The target was a four helix bundle protein from Flavobacteriaceae.

Target sequence: MADFKTELKERMFQFAVDCGKLCNQFLEQRKYYTYCNQLIRSSASVGANYRAACRTKSDKDFINKLKIVEEEADESMYWIKILMAFTDEESENLKRLHTEANELLSITIASITTMRKRIDNK

Starting binder: MPRRRRGSSSERRRFRRELDEILQASARFAAKNYMIIYEATERGSPDGEEAMRIYREFRRERRRGNIPRMRELLRRLNELMRRLERELRR

Here is the predicted structure of the unmutated complex.
């Protein structure tokens, strides 16, 4: 059970690494600089803010931190979508990362909803 | 450097279409079921722990692009989720 949060931390870490490795293939081209740098930042922030959420001491603070995770996952998904629109290079890897970002976003939204219900039922 | 596949253009188009389909199914599965699996594992459900194990394997095969295996694992996951939903209604 403690393994669930550990599992998600590792999953978000791997997501950031995968995004960074993919961006390295594009960063030699100036037209991708902004999108790649934004994706590198936002994808790393997903896991960093989830780790911060796991250190909170109240459900309300946990939800507030999860809202930041939600924003960074959504932003990551957007930058991946922009890269997909600009190039067919690495299209399968971009699609897989877009799906991973979407799943992390969905999981975060579901977690917020569950925690709100717990607060409301107290 | 990864080697390029030698498939024909129609094989590549079929692969891309199948990838799109399974990735959409993957996203729908996670949106609906991830928290159900989480709650089941918190309760110590053996089916919840099995679902998490299969989902982890599904994600590994997604990284490899192994669509046939992904389909099989998702089928097994959906079967487990029907049992888990009944279990958690109690």
């Amino acid at each position: 059970m403690a393994d669930f949060k550990t599992e998600l931390k590792e999953r978000m870490f791997q997501f950031a690494v995968d995004c960074g490795k993919l961006c390295n293939q594009f960063l030699e081209q100036r037209k991708y600089y902004t999108y790649c740098n934004q994706l590198i930042r936002s994808s790393a922030s997903v896991g960093a803010n989830y780790r911060a959420a796991c250190r909170t001491k109240s459900d309300k603070d946990f939800i507030n931190k999860l809202k930041i995770v939600e924003e960074e996952a959504d932003e990551s998904m957007y930058w991946i979508k922009i890269l997909m629109a600009f190039t067919d290079e690495e299209s399968e890897n971009l699609k897989r990362l877009h799906t991973e970002a979407n799943e992390l976003l969905s999981i975060t939204i579901a977690s917020i909803t569950t925690m709100r219900k717990r607060i409301d039922n107290k | 450097m990864p080697r390029r596949r030698r498939g024909s253009s129609s094989e590549r188009r079929r692969f891309r279409r199948e990838l799109d389909e399974i990735l959409q199914a993957s996203a729908r599965f996670a949106a609906k079921n991830y928290m159900i699996i989480y709650e089941a594992t918190e309760r110590g459900s053996p089916d919840g722990e099995e679902a998490m194990r299969i989902y982890r394997e599904f994600r590994r095969e997604r990284r490899r692009g192994n669509i046939p295996r992904m389909r099989e694992l998702l089928r097994r996951l959906n079967e487990l989720m029907r049992r888990l939903e009944r279990e958690l209604r109690r």

Nothing here was measured in a lab, so every structure and outcome is a computed prediction.

## Variant 1: Y55W

Here's what Y55W did to predicted affinity: it lowered it sharply. Y55, on the binder's second helix, had hydrogen-bonded to the target's R11 and E103 and rested against R11. Tryptophan only grazed those two. It is bulkier and has no hydroxyl, so it probably could not bridge the charged pair as tyrosine had. The starting binder remained the working design.

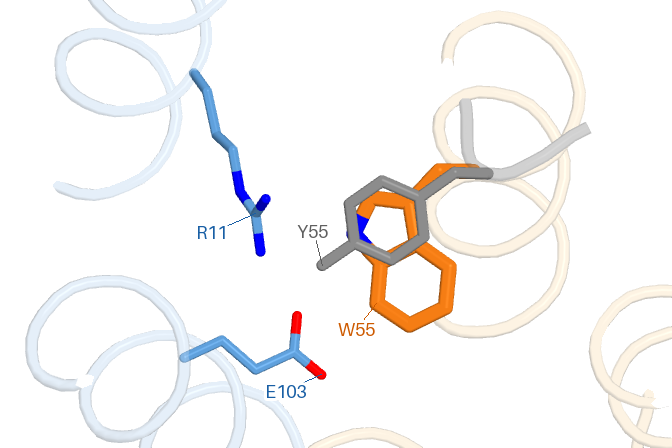
Y55W beside target R11 and E103, with the old side chain in gray, the new one in orange and target residues in blue. Each close-up shows one of several predicted models, with close polar atoms joined by dashes; the text counts only contacts that most of the models share.

## Variant 2: A27Y/R63F

Following A27Y/R63F, modelled binding was reduced. On the first helix, tyrosine reached much further than A27 had, lying against target N102 and E103 and adding hydrogen bonds to E103 and S106. On the second, phenylalanine gave up R63's salt bridge to target D18 and its packing against Q14, leaving a backbone hydrogen bond to R96. Losing that charge pair may have outweighed the new contacts, but neither replacement was tested alone.

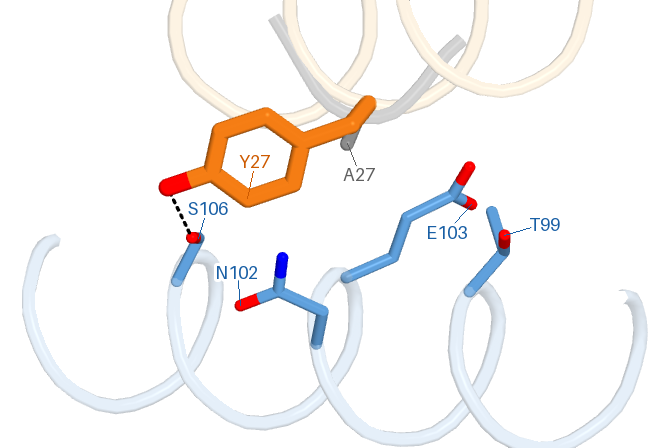
A27Y with target T99, N102, E103 and S106.

## Variant 3: M35L

With M35L, affinity was expected to stay about where it was. M35, on the first helix, had lain across target A110, S111 and T114. Leucine kept A110 and picked up F4 in place of the other two. One medium-sized hydrophobic side chain apparently stood in for another, but with no clear gain the working design kept methionine.

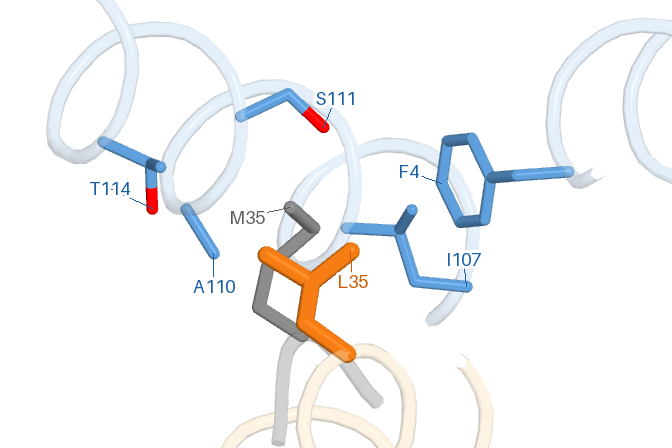
M35L with target F4, I107, A110, S111 and T114.

## Variant 4: L19F/Y38F

The computed verdict on L19F/Y38F was a loss. Both first-helix positions kept their partners, 19 against target E92 and 38 against target F4. Nearby, however, binder L23 came away from target R96, and binder M35 from A110 and S111. The pair may have shifted how the helix sat, though the blame could not be assigned to either replacement.

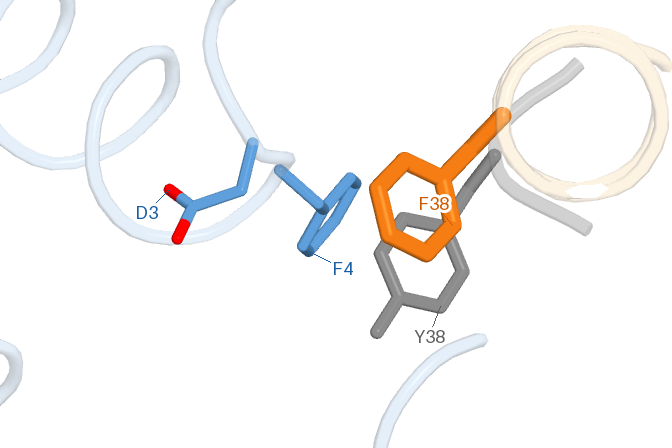
Y38F with target D3 and F4.

## Variant 5: G65Q

G65Q made the binder a worse predicted partner for the target. G65, in the loop after the second helix, had only brushed target R96. Glutamine reached target E92, and binder R63 moved against the similarly charged R96. The contacts did not clearly explain the decline. Possibly a flexible polar side chain buried too little surface to repay the loss of glycine's backbone freedom.

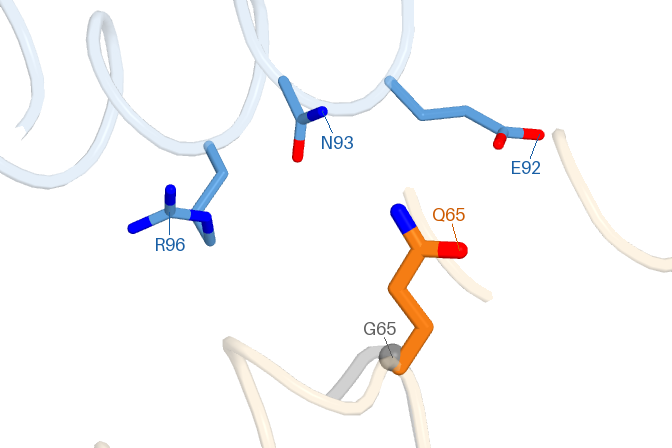
G65Q with target E92, N93 and R96.

## Variant 6: E42L/M52V

E42L/M52V cut predicted affinity steeply. E42, on the first helix, had formed a salt bridge with target R118, while M52 on the second had only skimmed target F4. The variant could not be placed reliably on the target. Leucine cannot make that salt bridge, and beta-branched valine suits a helix less well than methionine, so either could have contributed.

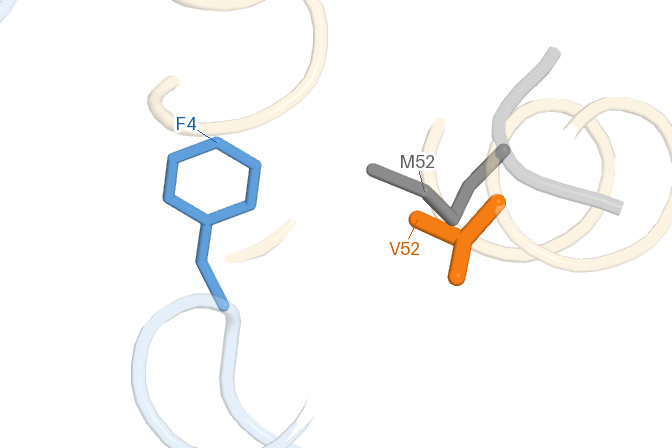
M52V near target F4.

## Variant 7: L23M/Y38F

After L23M/Y38F, modelled binding was greatly reduced. L23, in the middle of the first helix, had sat against target K95, R96 and T99, and methionine held only the last two. F38 still met target F4 and added K5, while binder E42 lost its salt bridge to target R118. Leucine's compact branch may have fitted the nonpolar parts of its three partners better, but these modest changes hardly accounted for so large a drop.

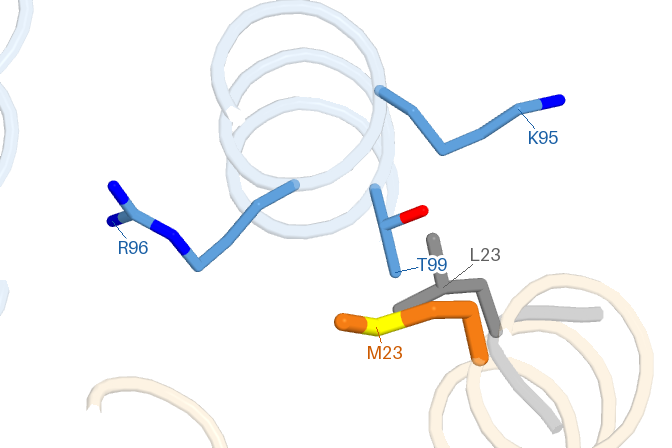
L23M with target K95, R96 and T99.

## Variant 8: D20W

In the event of D20W, predicted affinity stayed put. The first-helix aspartate had formed a salt bridge with target K95. Tryptophan gave that up and spread over target M84, K95 and H98, while binder R59 lost its salt bridge to target E7. The broader packing seemed only to offset what was lost, and D20 stayed in the working design.

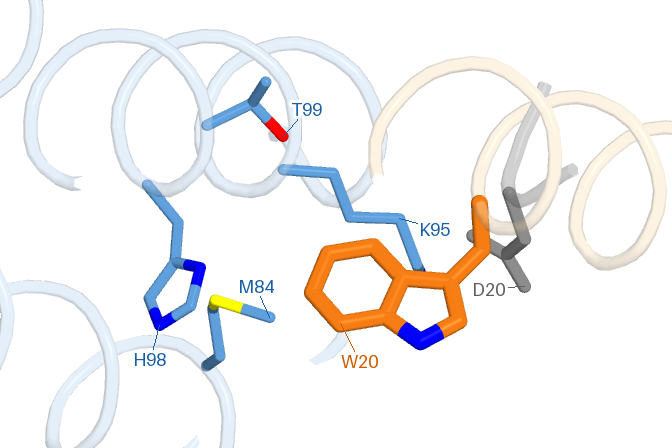
D20W with target M84, K95, H98 and T99.

## Variant 9: M35F

For M35F, the computed verdict was a heavy loss. Methionine had rested on target A110, S111 and T114, whereas phenylalanine left the complex without a dependable arrangement. Since leucine had been tolerated here, hydrophobic character alone was evidently not enough. A rigid ring was probably too bulky for this closely approaching stretch of target helix.

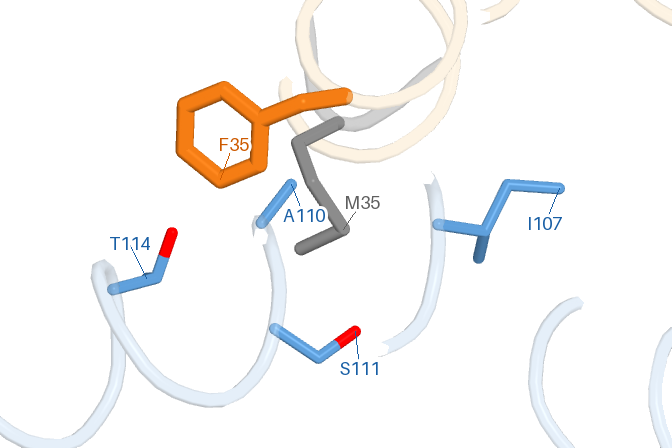
M35F with target I107, A110, S111 and T114.

## Variant 10: A30Y/R59E

A30Y/R59E was predicted to make the binder bind far worse. A30, on the first helix, had tucked against target E103. R59, on the second, had paired with target E7 and lain along R11. No trustworthy binding mode emerged. Tyrosine may have crowded the space that alanine occupied, and glutamate would have turned the attraction to E7 into repulsion, but the two effects were not separated.

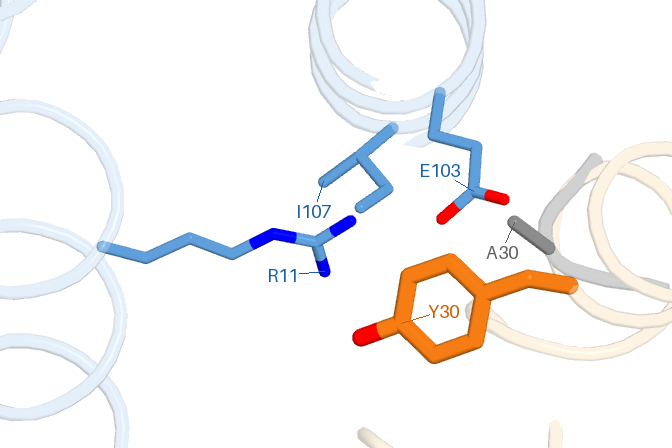
A30Y near target R11, E103 and I107, with the variant laid onto the earlier design's pose.

## Variant 11: S26K

Here's what S26K did in the model: it lowered affinity drastically. S26, on the first helix, had hydrogen-bonded to target E103, and with lysine the binder's position became uncertain. A positive charge beside a glutamate can look attractive, but E103 was already engaged by binder Y55 and R62, with target R11 close by. There was probably neither room for a long side chain nor need for another charge.

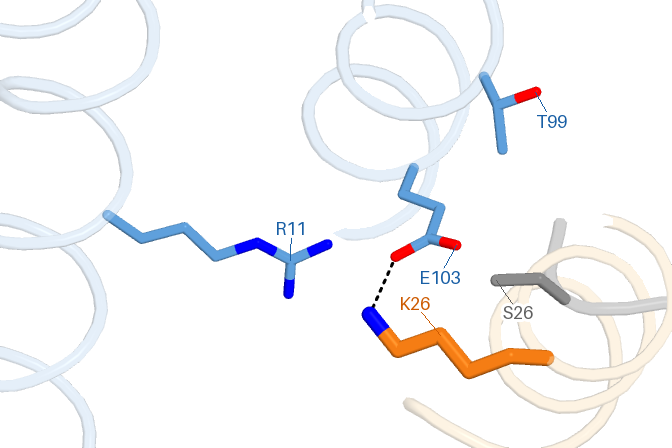
S26K with target R11, T99 and E103.

## Variant 12: F15R/E42P

Following F15R/E42P, predicted binding was much weaker. These residues lay at opposite ends of the first helix's contact face, F15 against target E92 and E42 paired with target R118. The modelled complex was too uncertain to read new contacts from. Arginine removed an aromatic surface, while proline removed the charge and a backbone hydrogen-bond donor that helices rely on. Either might have been damaging.

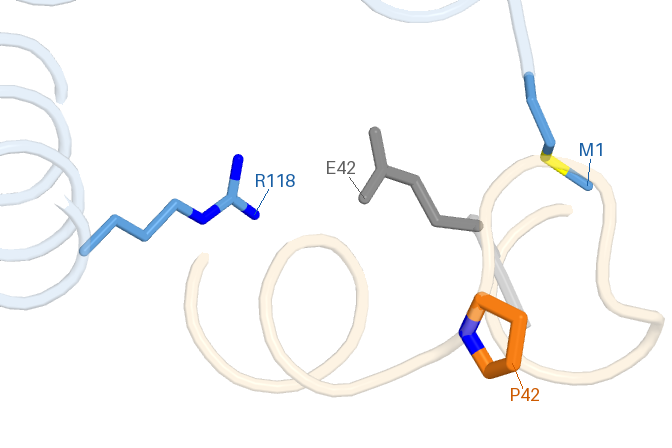
E42P near target M1 and R118, with the variant laid onto the earlier design's pose.

## Variant 13: E39Y

With E39Y, affinity was expected to decrease. E39, late in the first helix, had scarcely reached target T114, whereas tyrosine settled against both T114 and R118. The added contact did not explain the result. One possibility was that a negative charge near target R118 had been worth more than a ring lying against it.

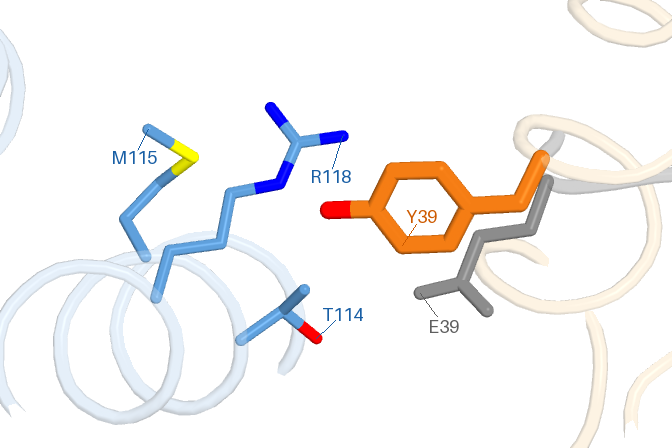
E39Y with target T114, M115 and R118.

## Variant 14: L19R/R59S

The prediction for L19R/R59S came back as a large loss, with no convincing placement on the target. L19 had packed against target E92, and R59 had bridged to target E7 while resting on R11. Arginine at 19 might in principle have paired with E92, but it removed a hydrophobic side chain, and serine was too short to replace R59's contacts. Both variants that changed R59 fared very badly, though each carried a second replacement.

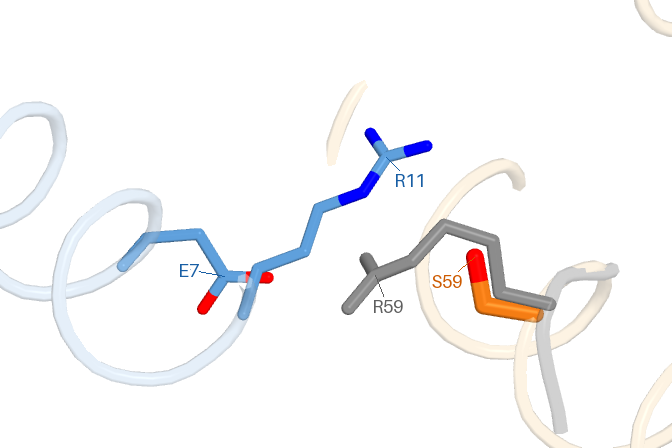
R59S near target E7 and R11, with the variant laid onto the earlier design's pose.

## Variant 15: M1L/Y38V

M1L/Y38V made the binder bind better in the model. The binder's first residue had no lasting contact with the target as either methionine or leucine. At 38, valine packed against target F4 just as tyrosine had. A smaller hydrophobic group may have let the helix settle more comfortably there, which would also fit the poor showing of both Y38F variants. Still, no variant changed 38 alone, and the contacts offered no clear reason. Both replacements entered the working design.

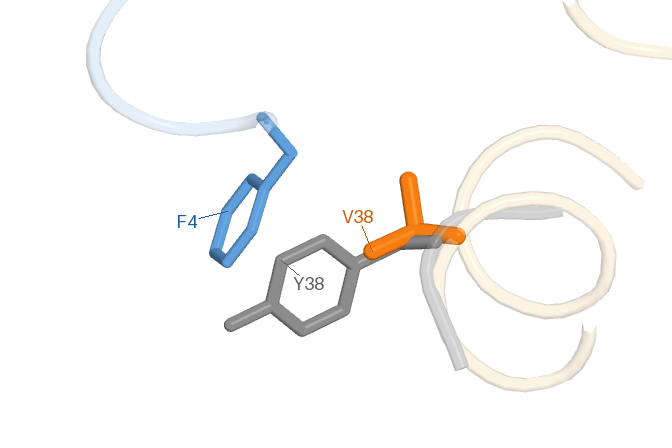
Y38V beside target F4.

## Variant 16: G65F

G65F raised predicted affinity over the new working design. Where the loop glycine had just grazed target R96, phenylalanine lay across E92, N93 and R96. Binder R63 also moved against R96, while binder L23 left it. R63 had made the same move with G65Q, so that shift was unlikely to explain the difference. More likely, a broad ring covered the nonpolar parts of these side chains in a way glutamine could not. G65F was carried forward.

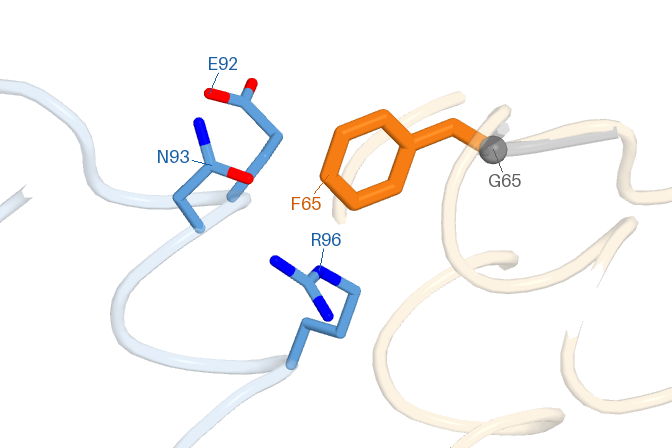
G65F with target E92, N93 and R96.

## Variant 17: L19H/L23Y

Following L19H/L23Y, modelled binding fell a long way. Histidine traded L19's packing against target E92 for a hydrogen bond. Tyrosine kept L23's contacts with target K95 and T99 and added R96, but binder F15 lost touch with E92. Two more polar rings in place of the leucines may have disturbed the fit of this helix face, though their separate effects were unknown. The working design was left as it was.

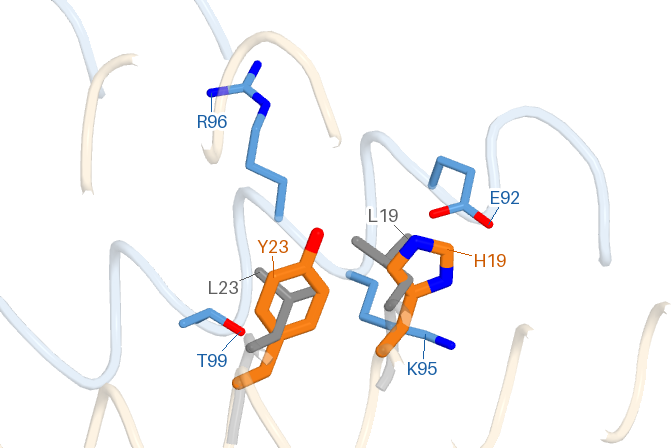
L19H/L23Y with target E92, K95, R96 and T99.

## What this target wants

The best design carried M1L/Y38V/G65F. It was predicted to bind far better than the start, with a confidently modelled interface.

Final binder: LPRRRRGSSSERRRFRRELDEILQASARFAAKNYMIIVEATERGSPDGEEAMRIYREFRRERRRFNIPRMRELLRRLNELMRRLERELRR

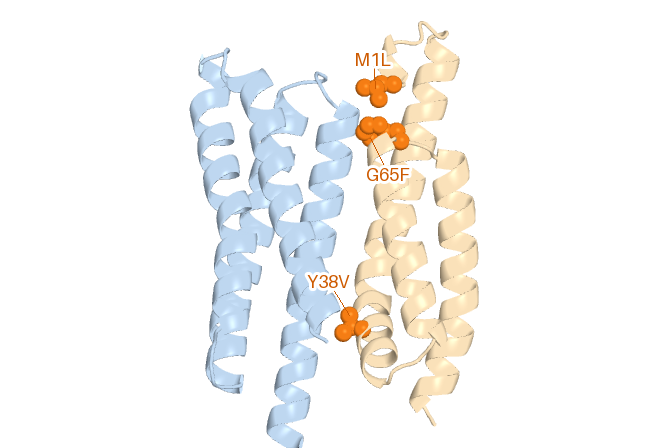
The final complex, with the target in pale blue, the binder in pale orange and side chains that differ from the start as orange spheres.

The predictions favored a polar center around target R11 and E103. Binder Y55 hydrogen-bonded to both, while short S26 and A30 sat close against E103. Binder arginines supplied salt bridges around them: R56 and R59 to target E7, R62 to E100 and E103, and R63 to D18. The clearest evidence was for tyrosine at 55 and serine at 26, the two changed on their own.

On either side, the predictions favored well-fitted hydrophobic groups. At one end, binder F15, L19, L23 and F65 covered the target's stretch from E92 to T99, with F65 the only single replacement that helped. Position 20 accepted either aspartate or tryptophan against target K95. At the other end, binder Y34 met target I107, methionine or leucine at 35 met A110, and valine at 38 met F4.

The models argued against phenylalanine at 35, tryptophan at 55, lysine at 26, tyrosine at 39 and glutamine at 65. Less directly, because those replacements came in pairs, they discouraged changing the leucines at 19 and 23, E42, or the arginines at 59 and 63. Extra contacts alone were a poor guide, since several variants gained them and still lost predicted affinity.